The target is a PRC-barrel domain-containing protein from Candidatus Woesearchaeota.

Target sequence: MKNISETYDMKVFTDQGAYFGDVNEAMVTATKVTGWRIKATRGSYLTRVIQNAKGVIVPHQLVQSIGDIMIINKAAVPSTREDDGQEQVDMTEHPSED

Starting antibody Fv, numbered sequentially along each chain: VH: QVQLVQSGAEVKKPGSSVKVSCKASGYTFTSYYMNWVRQAPGQGLEWIGQINPYNGKTNYNAKFQGRVTITVDKSTTTAYMELSSLRSEDTAVYFCAGKAKIIDGEKPEYWGQGTTVTVSS VL: DIQMTQSPSSLSASVGDRVTITCKASQDILPFLAWYQQKPGKAPKFLIYYALFRAWGVPDRFSGSGSGTDFTLTISSLQPEDFATYFCQQLRYSPHTFGQGTKLEIK

Co-folded model of the target and the binder:
Amino acid sequence: MKNISETYDMKVFTDQGAYFGDVNEAMVTATKVTGWRIKATRGSYLTRVIQNAKGVIVPHQLVQSIGDIMIINKAAVPSTREDDGQEQVDMTEHPSED
Amino acid sequence: QVQLVQSGAEVKKPGSSVKVSCKASGYTFTSYYMNWVRQAPGQGLEWIGQINPYNGKTNYNAKFQGRVTITVDKSTTTAYMELSSLRSEDTAVYFCAGKAKIIDGEKPEYWGQGTTVTVSS
Amino acid sequence: DIQMTQSPSSLSASVGDRVTITCKASQDILPFLAWYQQKPGKAPKFLIYYALFRAWGVPDRFSGSGSGTDFTLTISSLQPEDFATYFCQQLRYSPHTFGQGTKLEIK
Repeated sequence: MKNISETYDMKVFTDQGAYFGDVNEAMVTATKVTGWRIKATRGSYLTRVIQNAKGVIVPHQLVQSIGDIMIINKAAVPSTREDDGQEQVDMTEHPSED
Repeated sequence: QVQLVQSGAEVKKPGSSVKVSCKASGYTFTSYYMNWVRQAPGQGLEWIGQINPYNGKTNYNAKFQGRVTITVDKSTTTAYMELSSLRSEDTAVYFCAGKAKIIDGEKPEYWGQGTTVTVSS
Repeated sequence: DIQMTQSPSSLSASVGDRVTITCKASQDILPFLAWYQQKPGKAPKFLIYYALFRAWGVPDRFSGSGSGTDFTLTISSLQPEDFATYFCQQLRYSPHTFGQGTKLEIK
């Protein structure tokens, strides 16, 4: 169990082990945490893709675990191609299931 | 300040083609997917497909595969949707819509005003 | 293709009423659902993303909930400007299908 203050600057990784970014803030209602804003950080995936954005929102239901680090479902990863030839398959463009 | 301005209404005969344009301004064109959606009279919304303007990669609804081509011109920040072999059931309002690639809570979706395409014999 | 089924197809309500519209997906779409409002002759207006987040500038009376296959749009206190048709859209799998729409009429 973590207090929200303990999550600030927590490193965020995908369930495939890629360093995604760091927690910037939790997003809440009166009754629950609904999501997380993840900021771009040096060496993170988001630094390559997050031009002119404050951070990316990850819905809480795509967070798999919160411990010393946060693990997110890869489905939460935005897919942008700012640098052709270095990016993986665009992850927000869902390929056909096969 | 952001605008998606579509080309004017079209009246077409069956078997012909139509190409609708969507001029984007006021945002970074390559930071948004461009989607095309249509609505037949009195009907719901139907997703046609999308294009990533950065690399030109398209994803089409299989219903339209083989008849639809979505393209972009980055220099004019304009997207195009061309539908060939038109039938009367293709009569609809066609919309372009920009959806941000990065969901940050501050970027809305932008929709064009719609282009009425009428296919009549 | 994922089918999106909305309920009800239409309803009438009075100003001040609480209105609930549901959307069911034929398979699990996680939270990848959006809600739209469309008035006659206009383009759809973006209301809700990720099933539960209000788009920028959308009034607080609009809220979304749900995950997986069952989703709900709620208008907590209906206003005259809320008469419109409402659509859900799933965004997990191509094609990004819409529900058939729910027409909300104001008495």

All structures and outcomes here are computed predictions, and none has been confirmed by experiment.

## Variant 1: heavy 106

Q: With E to W at heavy position 106, would the binder hold the target more firmly?

A: No, it is predicted to hold about as firmly as before. In CDR-H3, E106 only grazes target K54, whereas tryptophan rests against it. The pose shifts and heavy Y33 gains a hydrogen bond to target D84, but these additions bring no clear benefit. The starting design remains the current lead.

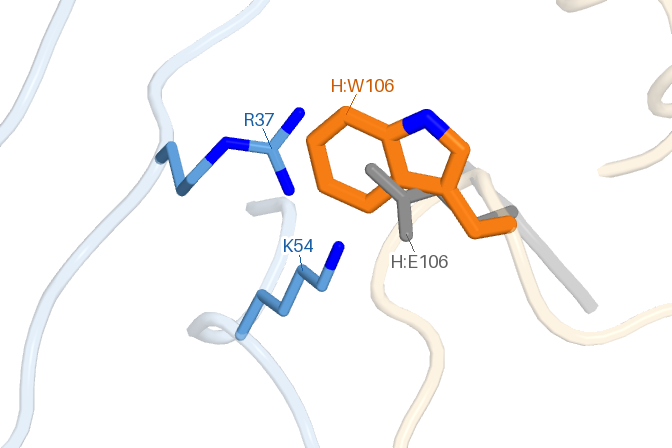
E to W at heavy position 106 near target R37 and K54, with the old side chain gray, the new one orange and target residues blue. In every panel, a dashed line is a polar contact in that particular model; the discussion ignores those that don't recur across predictions.

## Variant 2: heavy 103 and light 53

Q: Are I to S at heavy position 103 and F to M at light position 53 predicted to strengthen or weaken binding?

A: They are predicted to weaken it greatly. In CDR-H3, serine keeps the backbone hydrogen bond to target I57. In CDR-L2, methionine still meets target M27, T34 and I57 but loses P59, and the shifted pose separates heavy I102 from target P78. A flat ring may cover this patch better, though either edit could be responsible. Both are dropped.

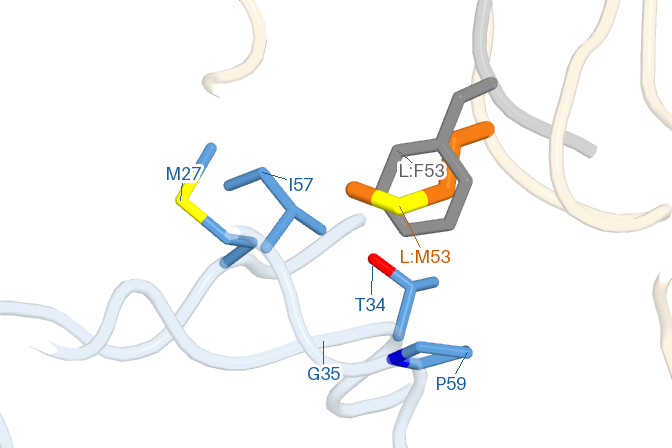
F to M at light position 53, beside target M27, T34, I57 and P59.

## Variant 3: light 49 and 50

Q: Should Y to V at light position 49 and Y to I at light position 50 keep, gain or lose binding?

A: A large loss is expected. Framework Y49 lies against target I57, and Y50 in CDR-L2 covers I57 and P59. The variant cannot be placed reliably, so its contacts are unknown. Smaller branched side chains may lack the rings' reach. The tyrosines stay.

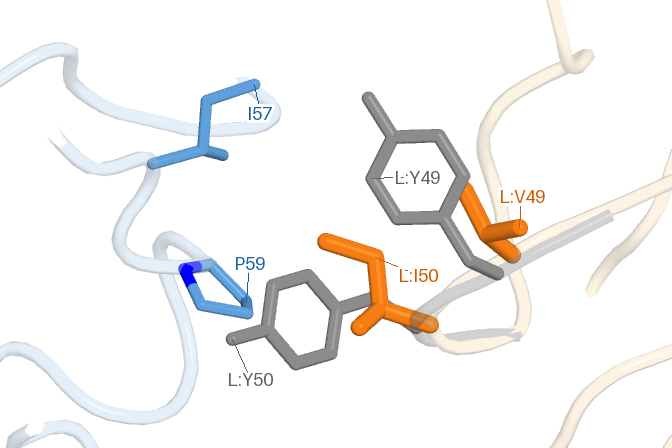
Y to V at light position 49 and Y to I at 50, laid onto the earlier pose near target I57 and P59.

## Variant 4: light 31

Q: Would P to H at light position 31 hurt the binder's grip?

A: Yes, predicted binding falls sharply. P31 in CDR-L1 nestles against target P59, Q61 and L62, while histidine yields no dependable pose. Proline probably supplies both a compact nonpolar surface and a constrained loop shape, and it is retained.

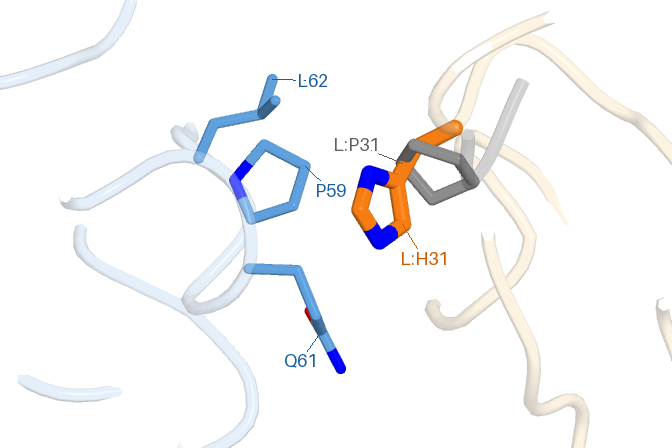
P to H at light position 31, beside target P59, Q61 and L62.

## Variant 5: heavy 54 and light 31

Q: Say we combine Y to P at heavy position 54 with P to H at light position 31. Gain, loss or no real change?

A: A large predicted loss. Heavy Y54 in CDR-H2 has no stable target contact, and the variant's placement is uncertain. Replacing light P31 was already damaging alone, so this says little about heavy 54. Neither edit is kept.

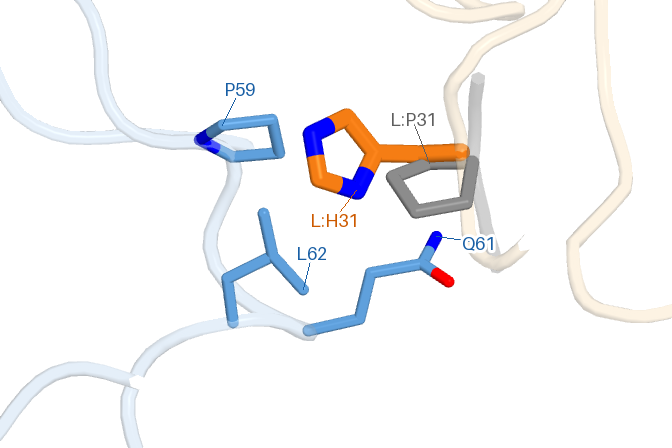
P to H at light position 31, laid onto the earlier pose near target P59, Q61 and L62.

## Variant 6: heavy 104

Q: Would D to T at heavy position 104 give a firmer hold?

A: Yes, the modelled hold is firmer. This CDR-H3 residue keeps its backbone hydrogen bond to target R37 and trades contact with A53 for M91. As the pose shifts, heavy S31 hydrogen-bonds to the target D90 backbone, heavy N52 bonds to target E87, and heavy Y54 settles against E87. Removing a negative charge may ease the approach of the target's acidic tail. This becomes the current lead.

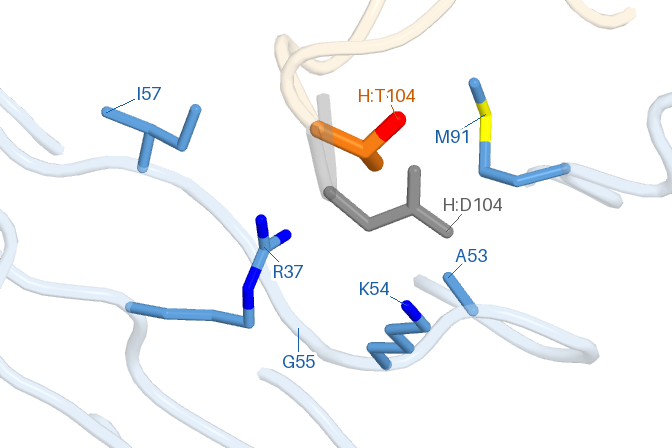
D to T at heavy position 104, near target R37, A53 and M91.

## Variant 7: light 49 and 50

Q: Do Y to Q at light position 49 and Y to H at light position 50 strengthen or weaken predicted binding?

A: They weaken predicted binding greatly. In the current lead, Y49 only brushes target I57, while Y50 covers I57 and P59. No trustworthy pose emerges. Polar replacements fail as branched ones did, suggesting this nonpolar patch favors a large ring, although neither position is tested alone. Both edits are discarded.

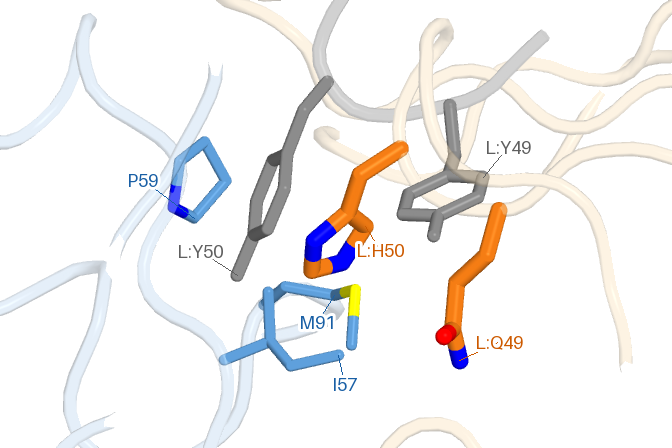
Y to Q at light position 49 and Y to H at 50, near target I57 and P59.

## Variant 8: heavy 52

Q: Is N to D at heavy position 52 expected to keep, gain or lose binding?

A: It is likely to lose binding. N52 in CDR-H2 hydrogen-bonds to target E87, while aspartate finds no lasting partner and the pose moves. Aspartate lacks the amide's hydrogen-bond donor and may repel the glutamate. The current lead stands.

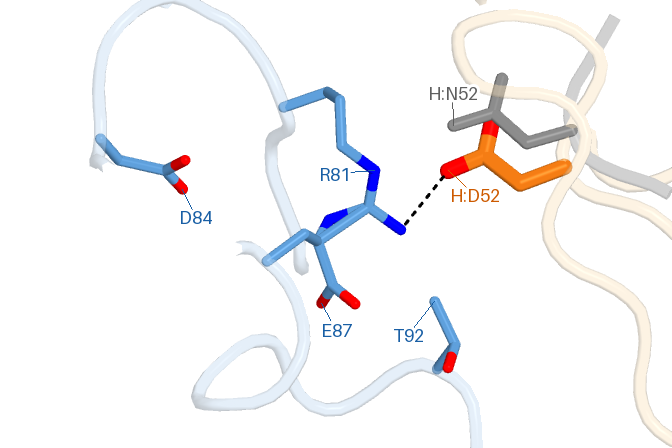
N to D at heavy position 52, near target D84 and E87.

## Variant 9: light 53

Q: Would F to W at light position 53 hurt the grip?

A: Yes, severely, in the prediction. Tryptophan retains target M27, T34, I57 and P59 and adds G35. However, the pose shifts, and heavy S31, N52 and Y54 lose their contacts with target D90 and E87. The larger ring may fit only by displacing the binder. F53 stays.

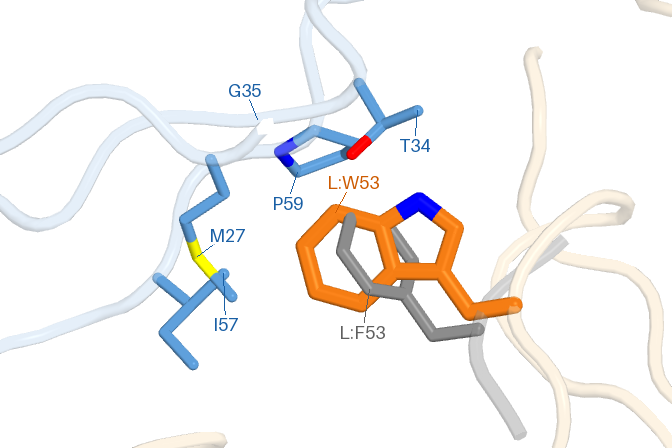
F to W at light position 53, beside target M27, T34, G35, I57 and P59.

## Variant 10: heavy 33 and 54

Q: Say we make Y to F at heavy positions 33 and 54. Gain, loss or no real change?

A: No real change is predicted. In CDR-H1, Y33 skims target S79 and T80, and phenylalanine skims only S79. Either ring at heavy 54 leans on target E87. Both hydroxyls appear dispensable, but the current lead is unchanged.

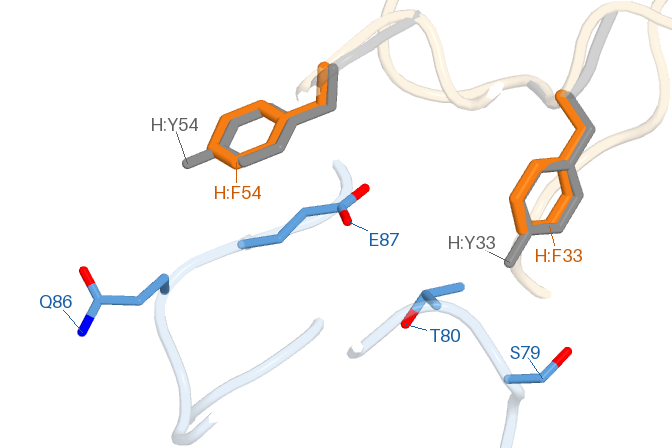
Y to F at heavy positions 33 and 54, near target S79, T80 and E87.

## Variant 11: heavy 102 and 105

Q: With I to T at heavy position 102 and G to E at heavy position 105, would the hold be firmer?

A: No, it is predicted to be less firm. In CDR-H3, I102 meets target I50, V56, P78 and V89, but threonine keeps only V56. Heavy 105 goes from grazing target I57 to grazing R37. The pose shifts, losing the contacts with target E87 and D90. A smaller, polar residue probably suits the hydrophobic pocket poorly, though E105 may contribute. Neither is kept.

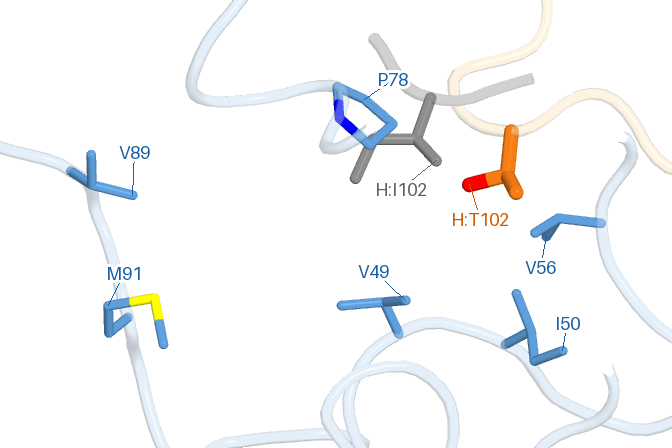
I to T at heavy position 102, near target I50, V56, P78 and V89.

## Variant 12: heavy 31 and 102

Q: Are S to N at heavy position 31 and I to G at heavy position 102 predicted to strengthen or weaken binding?

A: They are predicted to weaken it greatly, and the pose becomes unreliable. S31 in CDR-H1 bonds to the target D90 backbone, and asparagine may not preserve that bond. Glycine removes the side chain occupying the pocket around target V56 and P78. That seems the likelier cause, but the edits are not separated. Both are dropped.

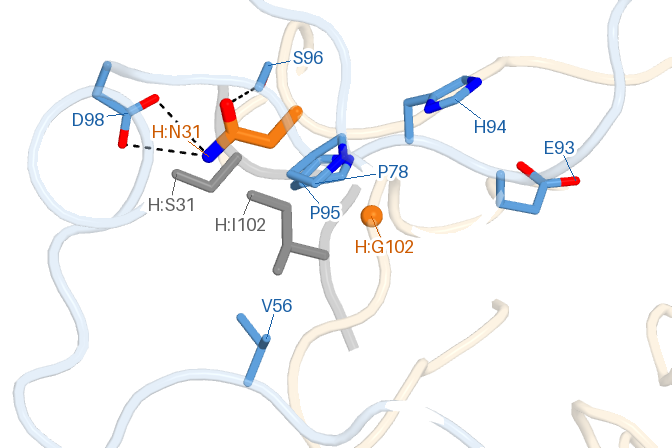
S to N at heavy position 31 and I to G at 102, with target V56, P78 and tail residues including E93 and H94.

## Variant 13: heavy 52 and 102

Q: Should N to D at heavy position 52 and I to F at heavy position 102 keep, gain or lose binding?

A: A gain is expected. Phenylalanine keeps target I50, V56 and P78, leaves V89, and reaches the helix residues Y45 and V49. Heavy D52 again loses the bond to target E87. In the shifted pose, other contacts with target E87 and D90 give way to ones with H94 and E97. Since D52 alone was unfavorable, fuller filling of the pocket by F102 probably explains the gain. Both edits enter the current lead.

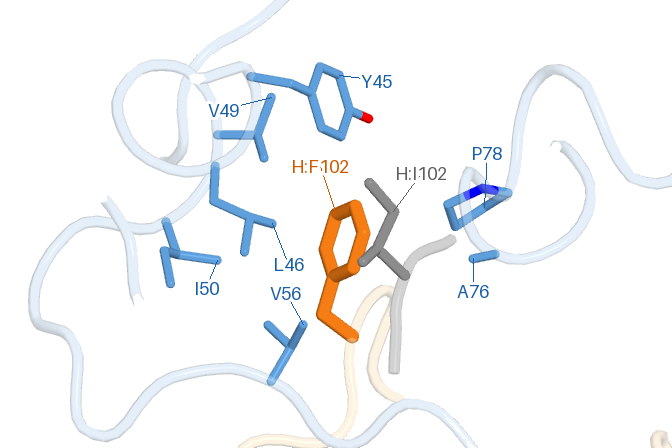
I to F at heavy position 102, among target Y45, V49, I50, V56 and P78.

## Variant 14: light 31 and 53

Q: Would P to F at light position 31 and F to A at light position 53 hurt the grip?

A: Yes, the computed loss is large, with no credible pose. Phenylalanine may crowd proline's place against target P59, Q61 and L62, while alanine removes the ring covering target M27, T34, I57 and P59. Either could suffice, and neither is carried forward.

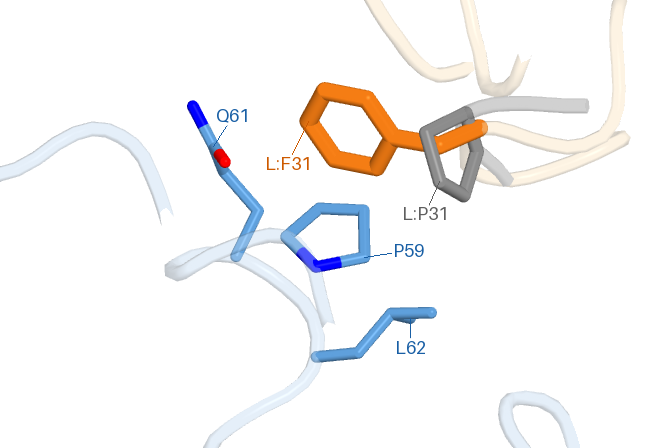
P to F at light position 31, beside target P59, Q61 and L62.

## Variant 15: light 32 and 52

Q: Say we make F to Y at light position 32 and L to E at light position 52. Gain, loss or no real change?

A: A predicted gain. In CDR-L1, tyrosine keeps target L62, A75 and R81 and adds a hydrogen bond to the A75 backbone. In CDR-L2, leucine scarcely reaches target Q61, whereas glutamate hydrogen-bonds to it and forms a salt bridge with target K32. Light Y50, G66 and R92 also gain hydrogen bonds, to target I57, Q61 and R81 respectively. Both edits plausibly help by finding polar partners, though their shares are unknown. Both are kept.

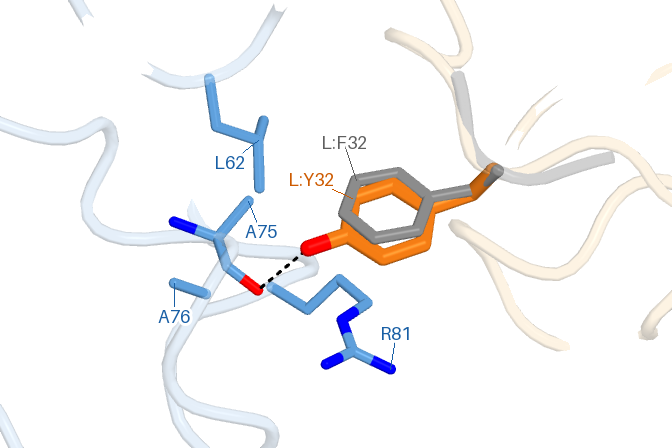
F to Y at light position 32, beside target L62, A75 and R81.

## The resulting design

The best design overall is variant 15, predicted to bind far better than the start. It carries heavy D52, F102 and T104, and light Y32 and E52.

Final sequences: VH: QVQLVQSGAEVKKPGSSVKVSCKASGYTFTSYYMNWVRQAPGQGLEWIGQIDPYNGKTNYNAKFQGRVTITVDKSTTTAYMELSSLRSEDTAVYFCAGKAKFITGEKPEYWGQGTTVTVSS VL: DIQMTQSPSSLSASVGDRVTITCKASQDILPYLAWYQQKPGKAPKFLIYYAEFRAWGVPDRFSGSGSGTDFTLTISSLQPEDFATYFCQQLRYSPHTFGQGTKLEIK

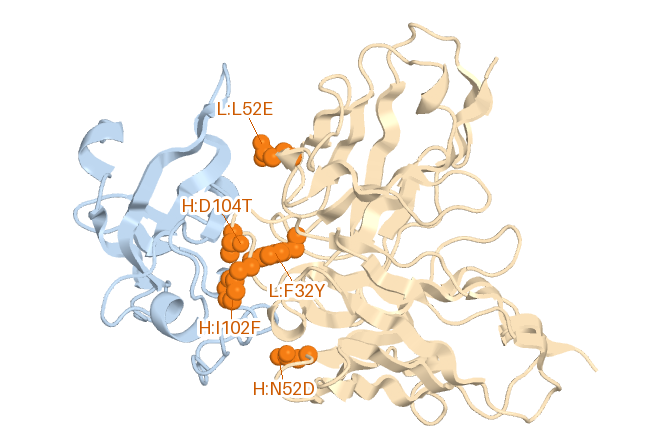
The final complex, with the target pale blue, the binder pale orange and side chains that differ from the start as orange spheres.

## What this target wants

The predictions favor a large hydrophobic side chain at heavy 102, filling the pocket of target Y45, V49, I50, V56 and P78. Next to it, the backbones of heavy 103 and 104 bond to target I57 and R37, with threonine preferred over aspartate at 104.

On the light chain, they favor proline at 31 against target P59, Q61 and L62, and the rings of Y50 and F53 over target I57 and P59. Polar groups appear useful where partners await: light Y32 by the target A75 backbone, and light E52 by target K32 and Q61.

The predictions discourage bulky rings at light 31, tryptophan at light 53 and replacing the light 49 and 50 tyrosines together. Shrinking heavy 102 or light 53 also looks unfavorable, though only paired edits show this. Contacts with the target's acidic tail change with the pose and seem a less dependable foundation.